Single edits to a minibinder against a bacterial purine catabolism regulatory protein

The binder covered a mostly helical surface of a bacterial purine catabolism regulatory protein, where a tyrosine lay among small polar side chains and a group of positively charged arginines and a lysine.

Target sequence: MTACPLAGVAAAAAARAEVDRVFDSAQRHPGAIGQVTTVDEARTTVLLDEIVSQVAAQPRLVDPRVRALREQEPMLATTLQAFLDGFGDIGAIAQRLHVHPNTVRYRIRRVEKLLATSLDDPDDRLVLALALRATEV

Starting sequence of the 94-residue minibinder: SLLEEMKGLSEEGKAELIRLYAILMGLLAQIMPYFDQEDVLKALIAYYEAEGSPDSKEIIKELEKELAKVRAIENTLARQIDATEAQIAEVKAQ

Structure prediction before any mutation:
Amino acid sequence: MTACPLAGVAAAAAARAEVDRVFDSAQRHPGAIGQVTTVDEARTTVLLDEIVSQVAAQPRLVDPRVRALREQEPMLATTLQAFLDGFGDIGAIAQRLHVHPNTVRYRIRRVEKLLATSLDDPDDRLVLALALRATEV
Amino acid sequence: SLLEEMKGLSEEGKAELIRLYAILMGLLAQIMPYFDQEDVLKALIAYYEAEGSPDSKEIIKELEKELAKVRAIENTLARQIDATEAQIAEVKAQ
């Protein structure tokens, strides 16, 4: 169902109705700690998927520099997305991407130059993270 | 890990992969100080722009020439890094 707020919940407005049914069912069936955690994770996932879908549907909301990055430098785009999603943990990013930490540092420096940004402004990071998710294939 | 990347490669492929990673690490070591130099040059240019003294124009001009040299070196090293990464990907696809 939304199944558990998981993959099926990514779909549309029907997913909202399913989430409501799951939540009502969880309240009737104790075991609550695991179910509550699952419902909360699903709620966040559903909400984020809806926001990203709205951003993707309106091209003016997607930073055009991110589209250019996805098209021209896909490994840099993937690295930037991991950097933003992982709070800048170079070592964790390097492990996830199976590259040396200096490769990650190099790629982030290249991204900063291509986007003309330092990635220090939290609002810039948020806008970029949404654009990266909205252009993810 | 490097060990997992070498799984299934011929001995020639393993040797080539090790060689390419050594080249990549050397190139990364070369480019990082130039990134630092660029940051210093940009900070100096910003400082003299804010000072606005009559001598600042000529100092900024010389700093911008040096910045252009550093950027040219970075671009050359970046092309070599990108080419080396492409070669690594090619070896791993064999």
């Amino acid at each position: 169902m939304t199944a558990c707020p998981l993959a099926g919940v990514a779909a549309a407005a029907a997913a909202r109705a399913e989430v409501d049914r799951v939540f009502d069912s969880a309240q009737r069936h104790p075991g609550a700690i695991g179910q509550v955690t699952t419902v909360d994770e699903a709620r966040t996932t559903v909400l984020l998927d809806e926001i990203v879908s709205q951003v993707a549907a309106q091209p003016r909301l997607v930073d055009p520099r991110v589209r250019a990055l996805r098209e021209q430098e896909p490994m840099l785009a993937t690295t930037l997305q991991a950097f933003l999603d992982g709070f800048g943990d170079i070592g964790a990013i390097a492990q996830r991407l199976h590259v040396h930490p200096n490769t990650v540092r190099y790629r982030i420096r290249r991204v900063e130059k291509l986007l003309a940004t330092s990635l220090d402004d939290p609002d810039d990071r948020l806008v970029l993270a949404l654009a990266l998710r909205a252009t993810e294939v | 890990s490097l060990l997992e990347e070498m799984k299934g490669l011929s001995e020639e492929g393993k040797a080539e992969l090790i060689r390419l990673y050594a080249i990549l690490m050397g190139l990364l070591a070369q480019i990082m100080p130039y990134f630092d130099q660029e940051d210093v040059l940009k900070a100096l240019i910003a400082y003299y722009e804010a000072e606005g003294s009559p001598d600042s124009k000529e100092i900024i001009k010389e700093l911008e020439k040096e910045l252009a040299k550093v950027r040219a070196i970075e671009n050359t090293l970046a092309r070599q890094i990108d080419a080396t990464e492409a070669q690594i990907a090619e070896v791993k696809a064999q």

In the starting design, the binder's second and third helices met the target around its Tyr106, while acidic binder residues paired with the target's Arg107, Arg109, Arg110 and Lys113. All structures and changes in binding came from computational evaluation of predicted interfaces, and none was measured. Each mutant carried one edit to the binder and was compared with the baseline, the best design up to that point.

Met32Gln changed a second-helix methionine that rested against the target's Asn102, Arg105 and Tyr106. Predicted binding was weaker. The mutant could not be placed reliably on the target, so its contacts were unknown, but a polar amide was probably a poor substitute for a nonpolar chain beside the tyrosine ring.

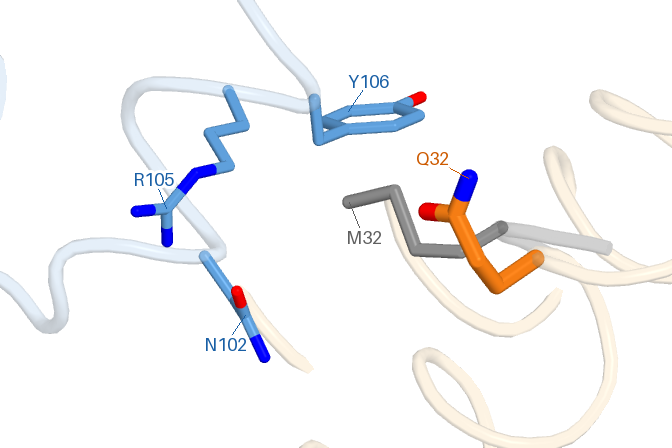
Met32Gln overlaid on the earlier pose, with the old side chain in gray, the new one in orange and target residues Asn102, Arg105 and Tyr106 in blue. Dashes in these pictures mark polar contacts in a single prediction; the text goes by what most predictions agree on, which may be fewer bonds.

Glu85Ala removed a third-helix carboxylate that formed a salt bridge with the target's Arg107. The edit was predicted to be harmless but brought no gain, and it was not kept. Alanine made no lasting contact, suggesting that this ion pair contributed little.

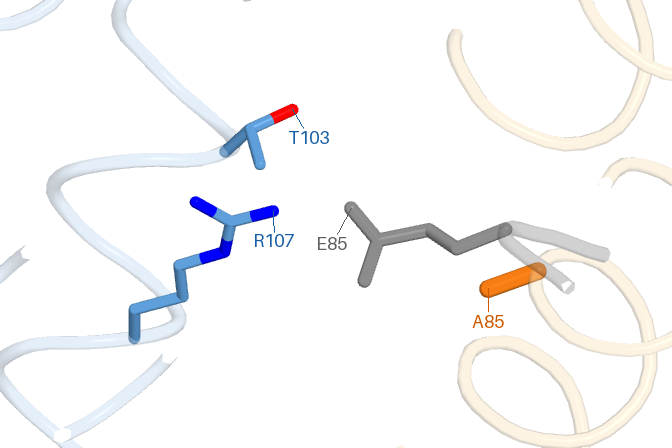
Glu85Ala with target residues Thr103 and Arg107.

Ile81Phe enlarged a third-helix residue that leaned on the target's Tyr106. The modelled interface deteriorated sharply, and no dependable arrangement of the complex emerged. The rigid phenyl ring may have been too large for the space beside the tyrosine.

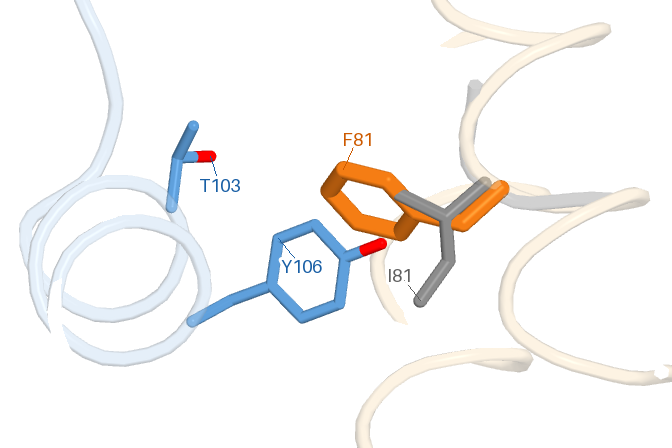
Ile81Phe overlaid on the earlier pose, with target residues Thr103 and Tyr106.

Lys42Leu replaced a second-helix lysine that had no persistent contact with the target. The modelled interface improved, and this mutant became the baseline. Leucine also stayed clear of the target, but contacts shifted elsewhere: the binder's Phe35 and Glu38 settled against the target's Lys113, and its Asp36 paired with the target's Arg109. Glu38 lost its salt bridges, and the binder's Met32 left the target's Asn102. The benefit was presumably indirect, perhaps through altered helix packing or less positive charge near a basic surface.

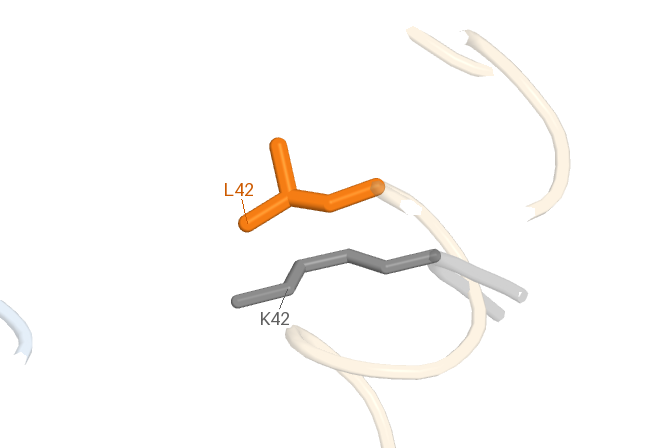
Lys42Leu, with no target residue close enough to be drawn.

Met32Leu altered the methionine that now lay against the target's Arg105 and Tyr106. The edit was predicted to destabilize the complex. Leucine reached only the target's Asn102, and nearby salt bridges rearranged. Together with the glutamine result, this suggested that the position needed both nonpolar character and the reach of an unbranched chain.

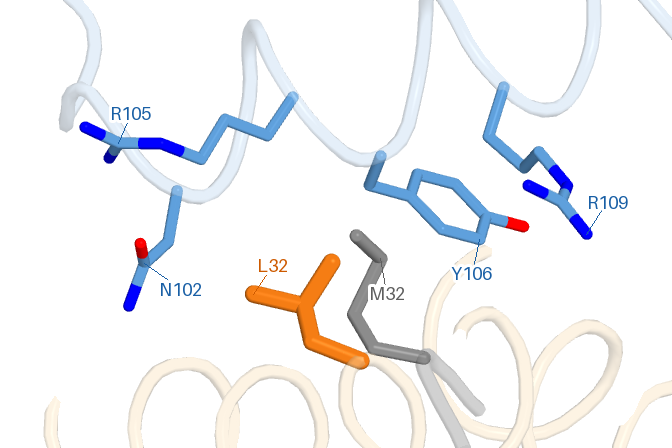
Met32Leu with target residues Asn102, Arg105, Tyr106 and Arg109.

Leu28Ile moved the branch point of a second-helix side chain that touched the target's Asn102, Thr103 and Tyr106. Predicted binding was stronger, and the edit was carried forward. Isoleucine kept the same partners, while the binder's Met32 gained contact with the target's Arg109. A better fit of shape, with little change in hydrophobicity, was the likely reason.

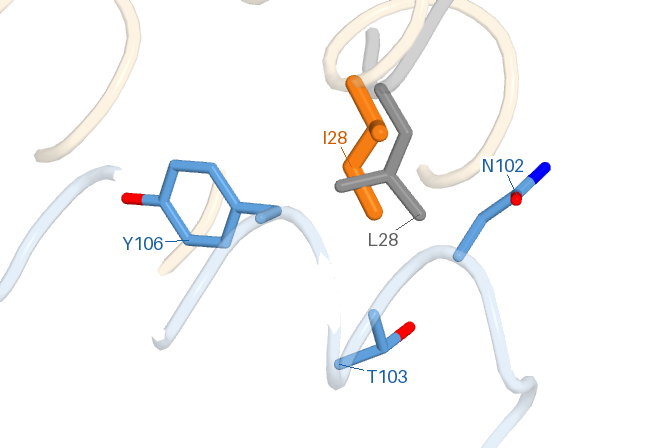
Leu28Ile with target residues Asn102, Thr103 and Tyr106.

Glu5Ala trimmed a first-helix glutamate that only grazed His98, in a loop of the target. Predicted binding was about the same, and the baseline stood. Alanine had no stable partner, so the glancing contact appeared dispensable.

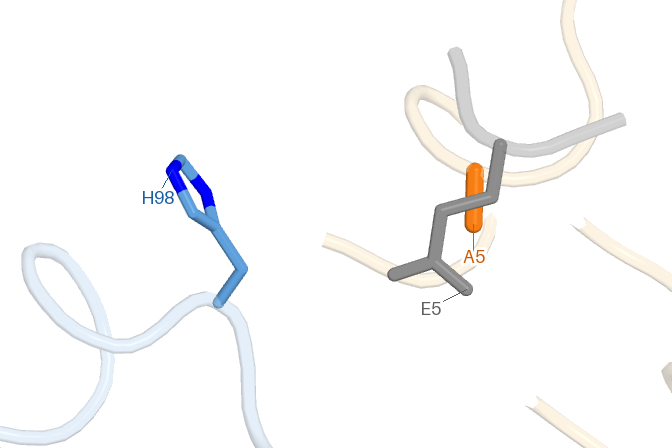
Glu5Ala with target residue His98.

Glu5Asp shortened the same glutamate near the target's His98 while preserving its charge. This edit was predicted to be neutral and was not adopted. Aspartate made no consistent contact either, again suggesting that the position mattered little.

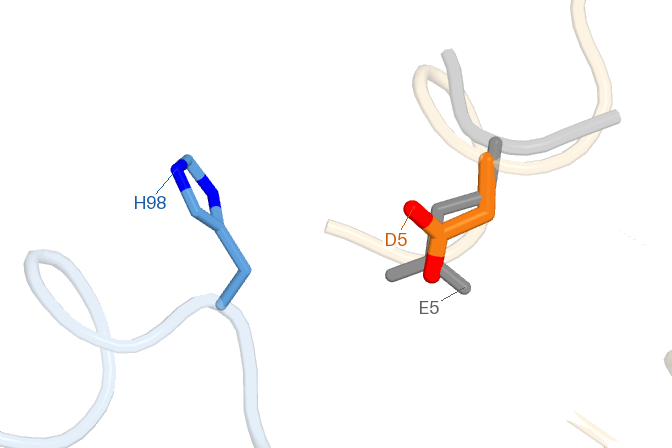
Glu5Asp with target residue His98.

Glu38Lys reversed the charge of a second-helix residue lying against the target's Lys113. It was predicted to be very harmful, and the binder's placement became uncertain. Repulsion from the target's Lys113 and neighboring arginines was a plausible cause, even though the glutamate formed no salt bridge in the baseline.

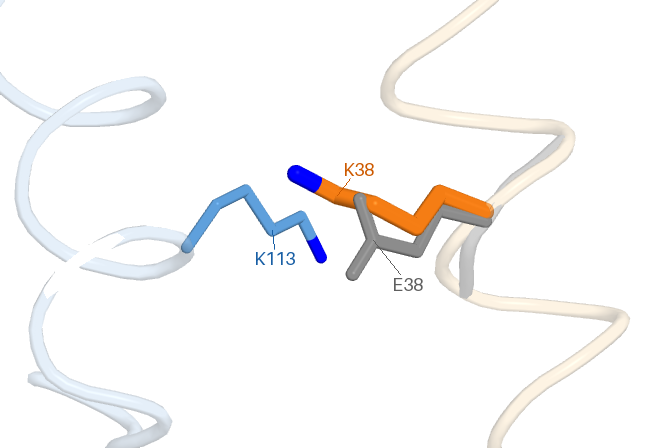
Glu38Lys overlaid on the earlier pose, with target residue Lys113.

Asp39Tyr put an aromatic ring in place of a second-helix carboxylate that bridged the target's Arg109 and Lys113. The modelled interface deteriorated. Tyrosine found no steady partner, and the backbone hydrogen bond between the binder's Phe35 and the target's Arg109 disappeared. New salt bridges from the binder's Glu38 and Glu74 to the target's Lys113 apparently did not make up for the lost pairing.

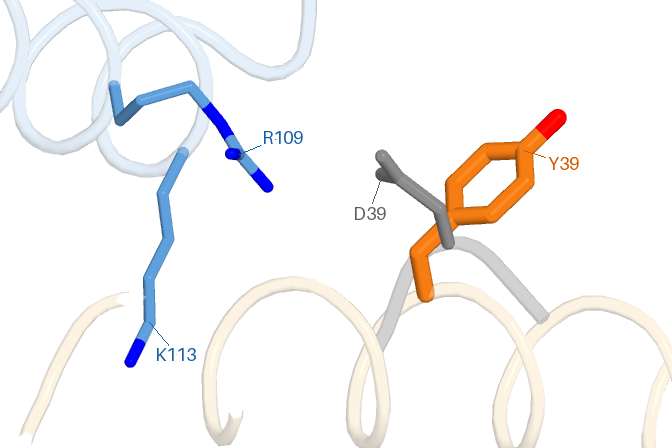
Asp39Tyr with target residues Arg109 and Lys113.

Ala68Lys added a positive charge at a third-helix position with no regular target contact. The modelled interface was essentially unchanged, and the edit was dropped. Lysine did not engage the target either, probably lying too far from the basic surface to be repelled.

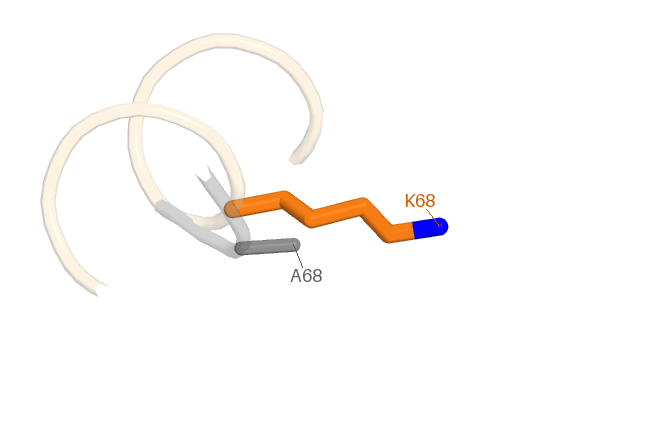
Ala68Lys, with no target residue close enough to be drawn.

Asp82Asn neutralized a third-helix aspartate that, in the current baseline, sat close to the like-charged Glu73 in a target loop. The edit was predicted to stabilize the complex and joined the baseline. Asparagine formed a hydrogen bond with that glutamate, and the binder's Glu85 came to rest on the target's Met75. An amide of nearly the same size had probably turned a repulsion into an attraction.

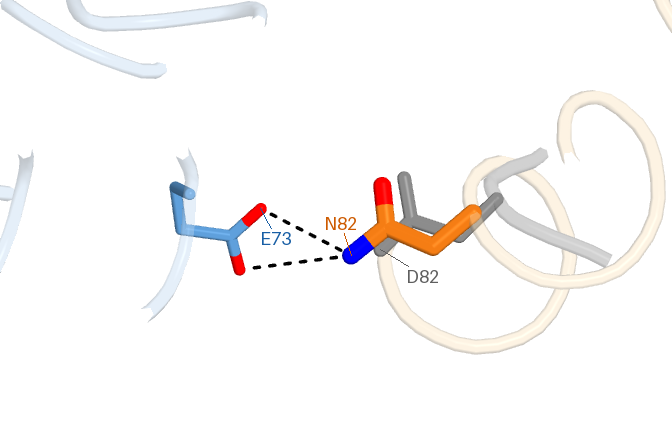
Asp82Asn with target residue Glu73.

Ile81Arg introduced a long, charged side chain where isoleucine touched the target's Tyr106. Predicted binding was much weaker, with no trustworthy pose from which to read contacts. As with phenylalanine, the larger residue may not have fitted, and the target's nearby arginines could have added repulsion.

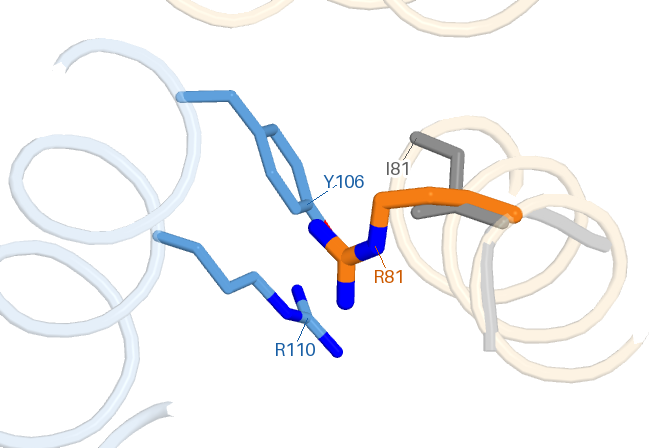
Ile81Arg overlaid on the earlier pose, with target residues Tyr106 and Arg110.

Glu74Trp replaced a third-helix glutamate that now only brushed the target's Arg110. The edit was predicted to destabilize the complex severely. Tryptophan lay against the target's Lys113, which also gained a backbone hydrogen bond with the binder's Phe35. However, the binder's Asn75 lost its hydrogen bond to the target's Arg110, and its Glu85 parted from the target's Met75. The bulky ring may have displaced the third helix, and the loss of negative charge may also have mattered.

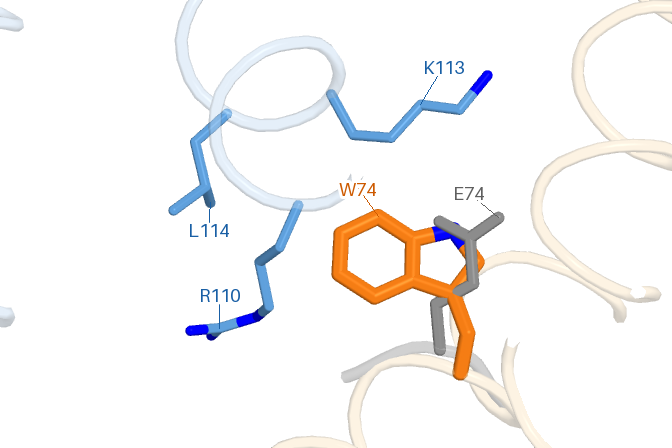
Glu74Trp with target residues Arg110, Lys113 and Leu114.

Thr76Pro changed a third-helix residue that made no sustained contact with the target. It was predicted to be harmful. Proline made none either, so the contacts did not explain the result, although its inability to donate a backbone hydrogen bond could have distorted the helix.

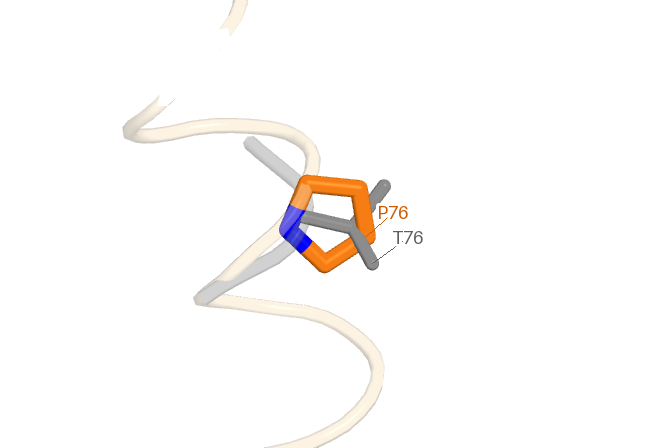
Thr76Pro, with no target residue close enough to be drawn.

Asp39Asn removed the charge from the aspartate paired with the target's Arg109 and Lys113, while keeping its size. Predicted binding weakened. Asparagine held only a hydrogen bond to that lysine, and the binder's Phe35 again lost its backbone hydrogen bond to the target's Arg109. Since both neutral replacements fared worse, the negative charge itself seemed important here.

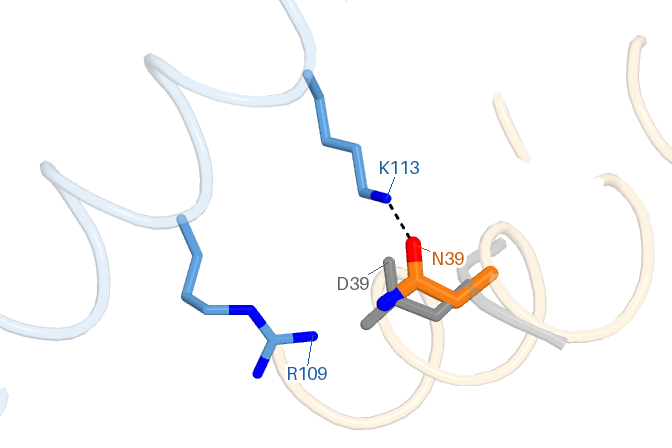
Asp39Asn with target residues Arg109 and Lys113.

The best design overall combined Lys42Leu, Leu28Ile and Asp82Asn. Its interface was modelled with confidence, and its predicted binding was much stronger than that of the starting design.

Final sequence: SLLEEMKGLSEEGKAELIRLYAILMGLIAQIMPYFDQEDVLLALIAYYEAEGSPDSKEIIKELEKELAKVRAIENTLARQINATEAQIAEVKAQ

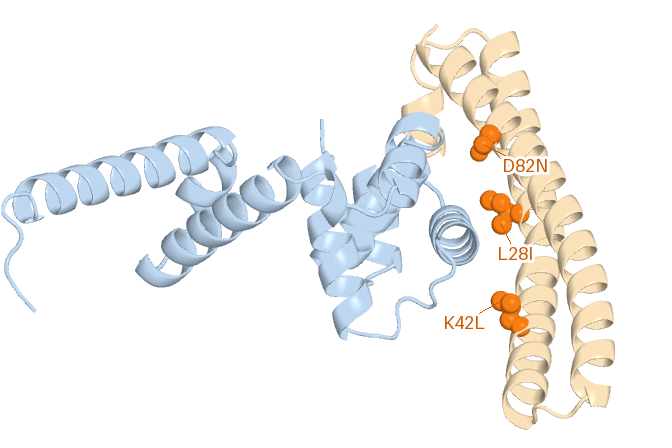
The whole final complex, with the target in pale blue, the binder in pale orange and the side chains that differ from the start as orange spheres.

Overall, the predictions favored a closely fitted nonpolar cluster around the target's Tyr106, formed by the binder's Ile28, Ile31, Met32, Phe35 and Ile81. Isoleucine was preferred to leucine at 28, flexible methionine to leucine or glutamine at 32, and compact isoleucine to larger residues at 81. Positions 31 and 35 were not varied. Around this cluster, the predictions favored matching each local charge: on the binder, that meant an aspartate at 39 facing the target's Arg109 and Lys113, and a neutral hydrogen-bond donor at 82 facing the target's Glu73. Leucine was preferred to lysine at binder position 42 despite making no direct contact, while positions 5, 68 and 85 tolerated the edits tried. The binder changes to avoid, by these predictions, were a positive charge at 38, loss of the charge at 39, added bulk at 74 or 81, and proline within the third helix.